# Mutational analysis of a minibinder against a DUF5591 domain-containing protein

Target sequence: MQCPPLYGERIIKREGEDPFKHPVVRKWYEILLNEWKSIKPYAVLLPCTSIKPYHLSRTHKLAYAIMRGFEEKVQFYSVSEPMLLVPREYEDCYPFNSYDYPPSMMTKEERVEFVELLAKVLINVRNMHTHIIGILPKHHYSVVKEASEIAGVNINLYPYGRLPFKTISEVLNNLKEMMKARHT

Starting binder, 68 residues: MSRLTEEEREEVRKVLKEGDGPAFELKDIADFQADEFTEEDRAFIKDEADEYLDTPEGIKTRIKYGRR

The site on the DUF5591 domain-containing protein includes a loop bearing S50 and I51, the neighbouring S57, R58 and T59, and a stretch from G161 to F165, with K138 nearby. The binder meets it mainly through helices 1 and 2 and their adjoining loops. All structures and outcomes described here are predictions from a structural model and have not been verified by experiment.

## 1. Mutant F32R

The F32R mutant is predicted to bind about as strongly as the starting design. F32, in helix 2, rests against target S50 and P103, whereas arginine only grazes that area, and binder Y65 loses contact with target I51. These contacts appear to contribute little. The starting design is retained.

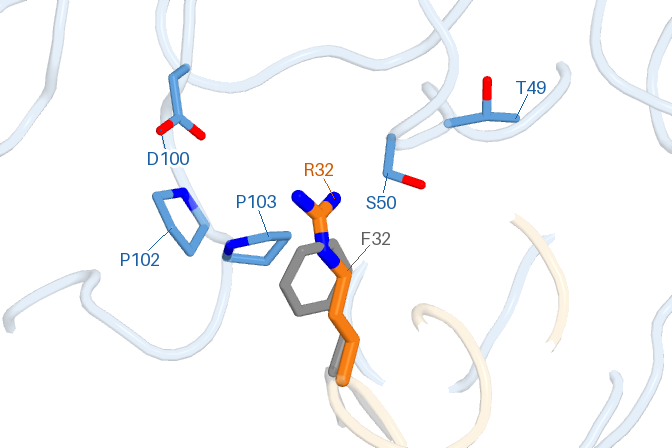
F32R near target S50, D100 and P103, with the old side chain in gray, the new one in orange and target residues in blue. Only one of the repeated predictions is pictured each time, with dashes for its possible hydrogen bonds; the description keeps to bonds found in a majority of the models.

## 2. Mutant E36Y

The E36Y variant shows reduced predicted binding. E36, in the loop after helix 2, forms a salt bridge with target K138 and lies against G161 and R162. Tyrosine still touches K138 and R162 but is uncharged, and losing the salt bridge plausibly explains the decline. Binder S2 also loses a hydrogen bond to R162, and binder F32 its contact with target P103.

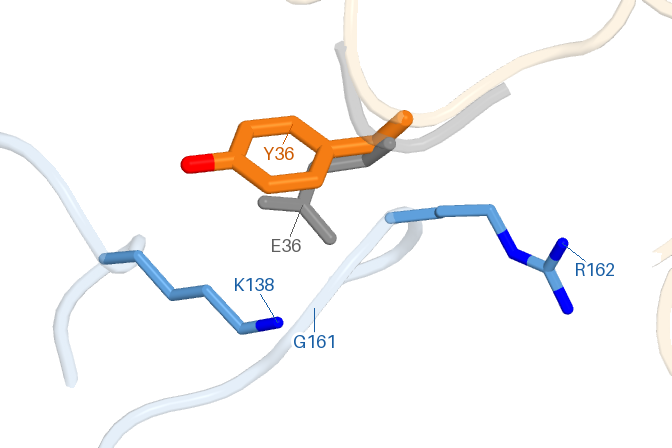
E36Y with target K138, G161 and R162.

## 3. Mutant I29K

I29K is expected to give a much worse binder. I29, in helix 2, only brushes target R162, L163 and P164, yet with lysine the model cannot place the binder reliably. A positive charge may be poorly tolerated in this partly nonpolar space near R162.

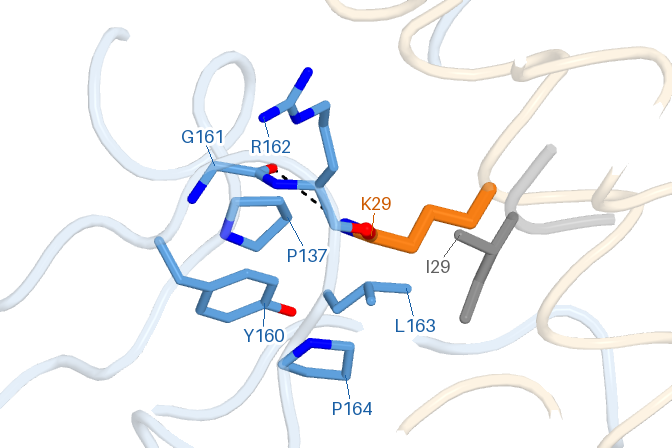
I29K beside the target stretch from Y160 to P164.

## 4. Mutant E7Y/E18D

The E7Y/E18D mutant is predicted to bind more strongly than the starting design. Both positions lie in helix 1. E7 scarcely reaches target K166, whereas the tyrosine ring lies against it, and D18 preserves the salt bridge to target R58 with a shorter side chain. Either mutation could be responsible. The pair is carried forward as the best design so far.

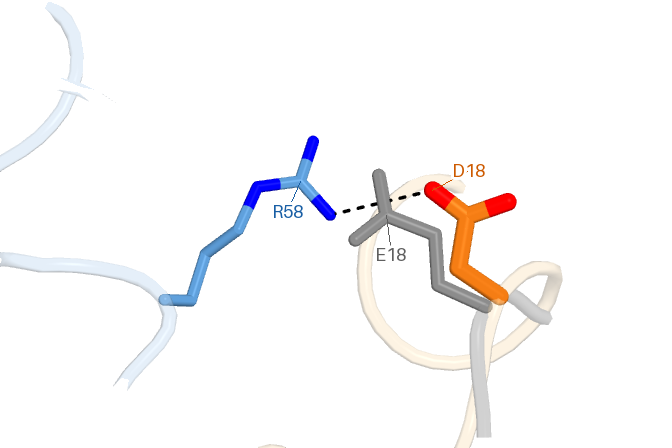
E18D with target R58.

## 5. Mutant D28G/E36R

The D28G/E36R variant shows sharply reduced binding in the model. No reliable binding mode emerges. Glycine removes the helix 2 side chain that hydrogen-bonds to target S50 and may loosen the helix, while arginine reverses the charge that paired with target K138. Their separate costs are unknown, and neither is kept.

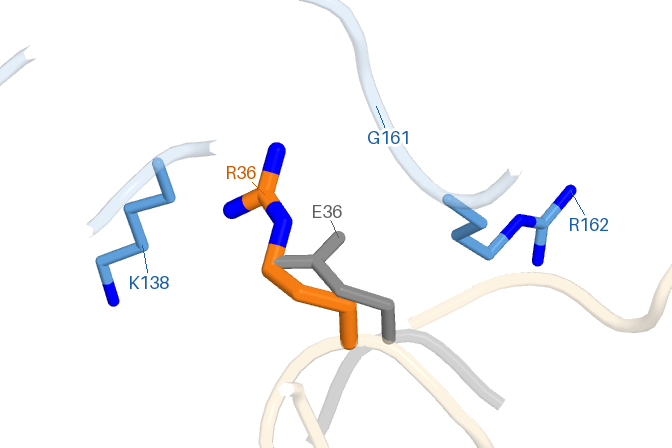
E36R with target K138, G161 and R162.

## 6. Mutant P22N

P22N is expected to give a better binder. In helix 2, proline and asparagine alike sit against target R58, but a new salt bridge appears between binder D20 and target K61. Removing the rigid proline may let the preceding loop bring D20 within reach. P22N joins E7Y/E18D in the best design so far.

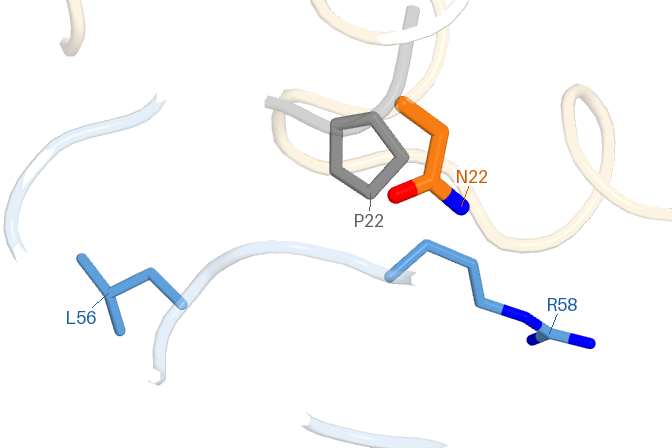
P22N with target L56 and R58.

## 7. Mutant E11D/E36Y

The E11D/E36Y mutant is predicted to bind far more weakly than the best design so far. E11, in helix 1, leans on target F165, while the shorter aspartate makes no lasting contact. Y36 again lacks the salt bridge to target K138. New contacts of binder I29 with target P164 and binder F37 with target L163 do not compensate. E36Y alone cost less in an earlier background, suggesting that E11D adds to the loss.

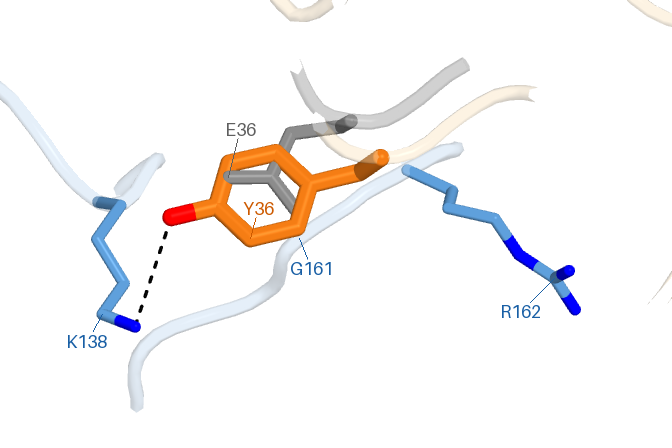
E36Y with target K138, G161 and R162.

## 8. Mutant E25N

The E25N variant shows a large drop in predicted binding. E25, in helix 2, lies against target S57 and R58 and hydrogen-bonds to the backbone of R58 and T59 and to the T59 side chain. With the shorter, neutral asparagine, the binder's placement becomes uncertain, suggesting that this network anchors the complex.

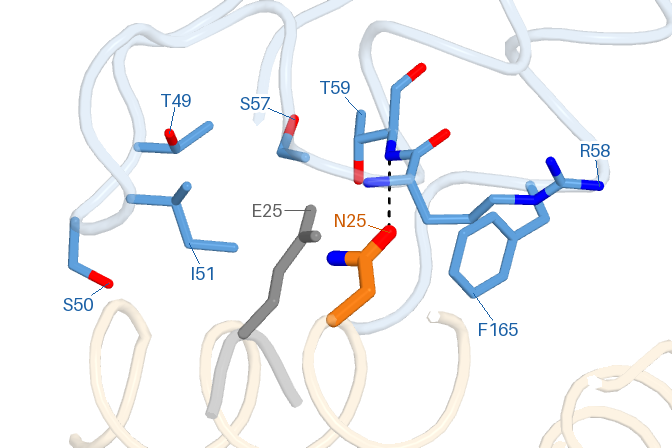
E25N with target S57, R58 and T59.

## 9. Mutant S2D

S2D is expected to be a neutral change. In the N-terminal loop, S2 hydrogen-bonds to target R162 through its backbone and its side chain. Aspartate retains only the backbone interaction, so the serine hydroxyl seems dispensable. The mutation is not adopted.

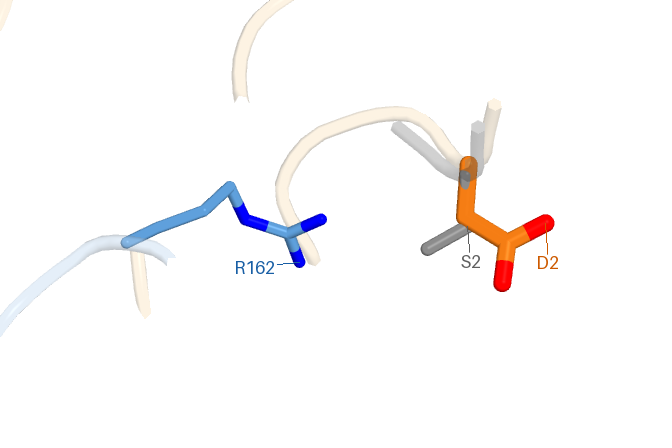
S2D with target R162.

## 10. Mutant E11I

The E11I mutant is predicted to bind more weakly than the best design so far. Isoleucine touches target F165 as glutamate did, but binder Y7 loses contact with target K166. Glutamate's length, together with its charge near K166, may suit this position better than a branched nonpolar group. E11 is retained.

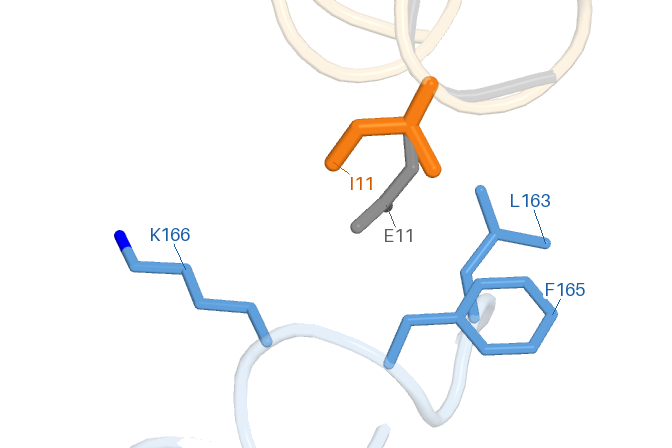
E11I with target L163, F165 and K166.

## 11. Mutant F32R

The F32R variant, now built on E7Y/E18D/P22N, shows essentially unchanged predicted binding. Here phenylalanine contacts target P103, and arginine contacts both P103 and S50. The position again appears tolerant, and F32 stays.

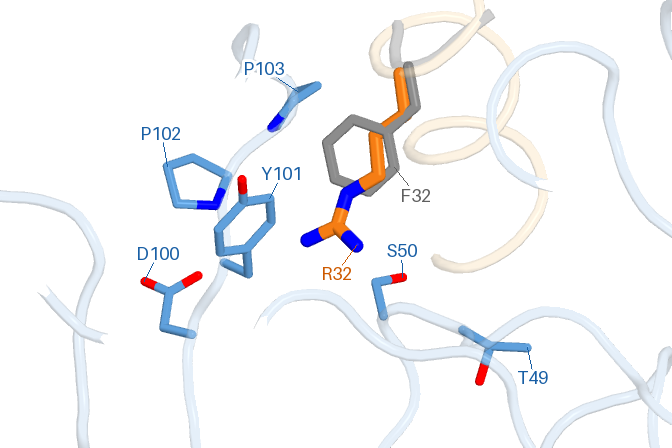
F32R with target S50, D100 and P103.

## 12. Mutant E25W

E25W is expected to give a far worse binder. The model finds no dependable arrangement of the complex. The bulky indole cannot accept the hydrogen bonds that glutamate receives from target R58 and T59, and it may also crowd the site.

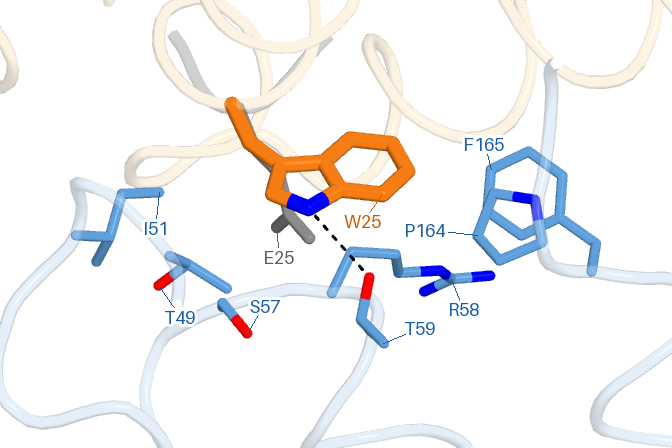
E25W with target S57, R58, T59 and F165.

## 13. Mutant E25D

The E25D mutant is predicted to bind far more weakly than the best design so far. Aspartate preserves the charge, yet the binder again has no well-defined position. A side chain shorter by one methylene probably cannot reach the backbone of target R58 and T59, so charge alone appears insufficient.

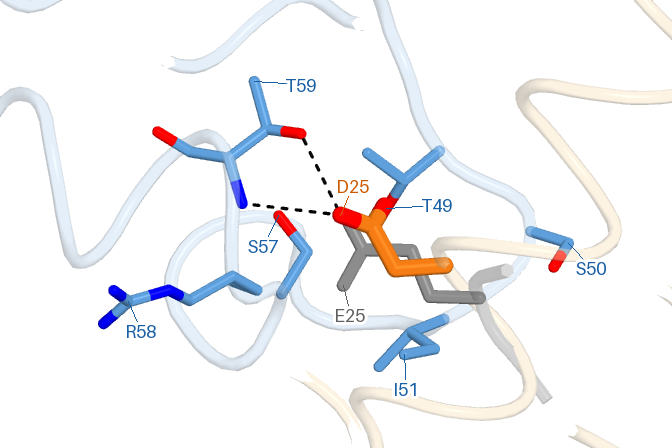
E25D with target S57, R58 and T59.

## 14. Mutant E25P/F32W

The E25P/F32W variant shows greatly reduced modelled binding. Its placement is unresolved. Proline removes the hydrogen bonds to target R58 and T59 and may distort helix 2, while tryptophan enlarges the side chain facing target P103. The other results at position 25 make E25P the likelier cause, although neither mutation is tested alone.

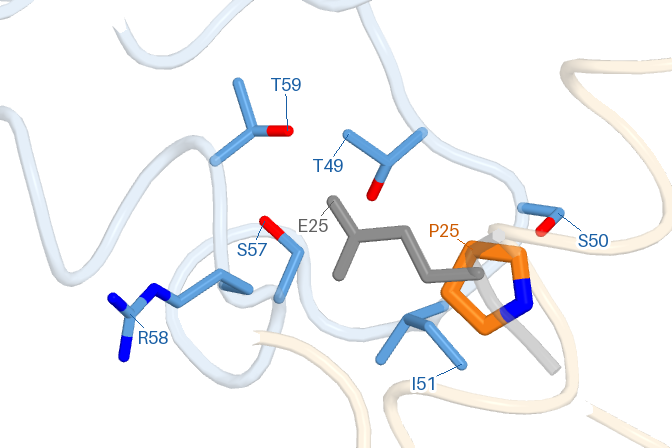
E25P overlaid on the earlier design's pose, with target S57, R58 and T59.

## 15. Mutant D28T

D28T is expected to give a worse binder. Threonine keeps the packing and hydrogen bond with target S50, binder I29 gains contact with target P164, and binder F32 gains target P137 and H139. The contacts do not explain the decline. Lost negative charge or threonine's lower helix propensity may contribute, and D28 is retained.

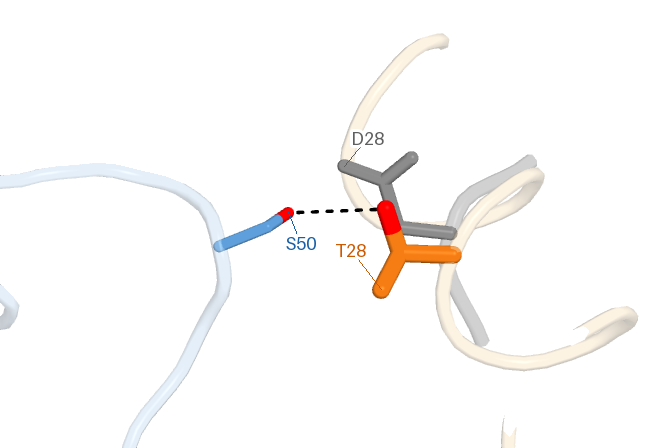
D28T with target S50.

## 16. Mutant F37L

The F37L mutant is predicted to bind more strongly than the best design so far. In the loop after helix 2, leucine lies against target R162 as phenylalanine did, but the surrounding contacts shift. Binder I29 settles on target P164, binder Q33 hydrogen-bonds to target Y160, and binder A34 meets R162. In exchange, the binder loses the S2 backbone hydrogen bond and L4 contact with R162, and the Y7 contact with target K166. The smaller side chain may let this region fit more closely. F37L is carried forward.

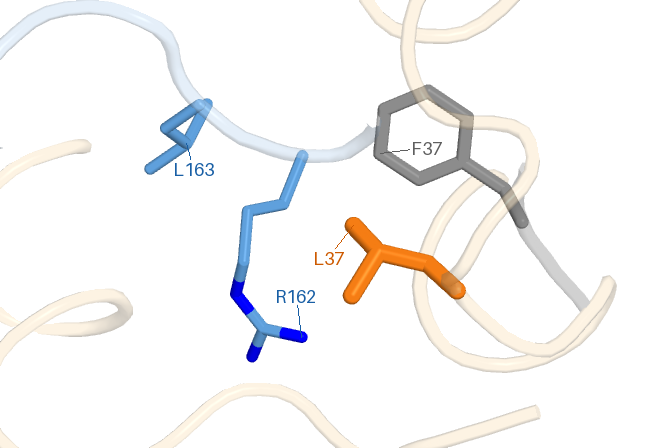
F37L with target R162 and L163.

## 17. Mutant L37D

The L37D variant shows much weaker predicted binding. Aspartate still touches target R162 but forms no salt bridge despite its opposite charge. Hydrogen bonds from binder S2 and R3 to R162 disappear, as does that from binder Q33 to target Y160. Position 37 seems to need a nonpolar group against the arginine, so leucine is retained.

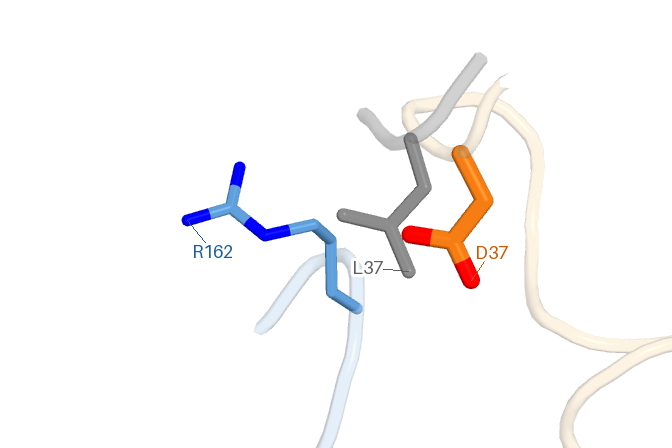
L37D with target R162.

## Final design and target preferences

The best design overall is E7Y/E18D/P22N/F37L. It is predicted to bind far better than the starting design, with a confidently modelled interface.

Final sequence: MSRLTEYEREEVRKVLKDGDGNAFELKDIADFQADELTEEDRAFIKDEADEYLDTPEGIKTRIKYGRR

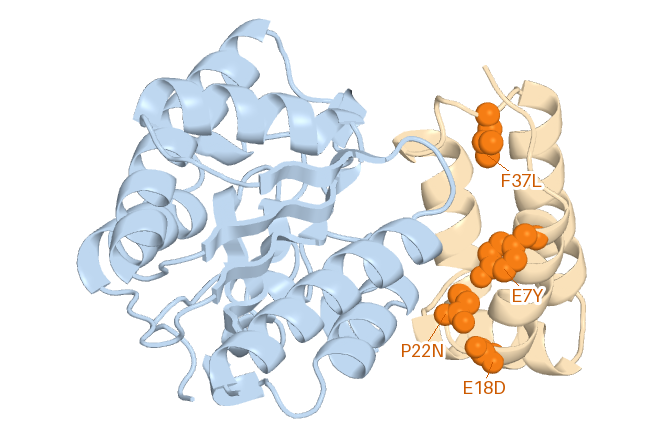
The final complex, with the target in pale blue, the binder in pale orange and side chains that differ from the start as orange spheres.

The predictions favor an interface anchored by glutamate at binder position 25, which reaches the backbone of target R58 and T59. Acidic binder residues meet the surrounding basic groups: D18 pairs with R58, D20 with K61, D35 and E36 with K138, and E8 and E36 with R162. Aspartate is preferred to threonine at position 28, opposite target S50.

Nonpolar contacts complete the site. Binder V15, L26 and the side chain of E11 cover target F165, I29 meets target P164, and leucine at 37 is favored over phenylalanine against target R162. Asparagine is preferred to proline at 22, possibly for its effect on D20. Binder positions 2 and 32 tolerate the single substitutions tried, and the role of Y7 remains uncertain because its contact does not persist.

The predictions argue against every tested replacement of E25, even aspartate, and against lysine at 29, isoleucine at 11, aspartate at 37 and loss of the negative charge at 36.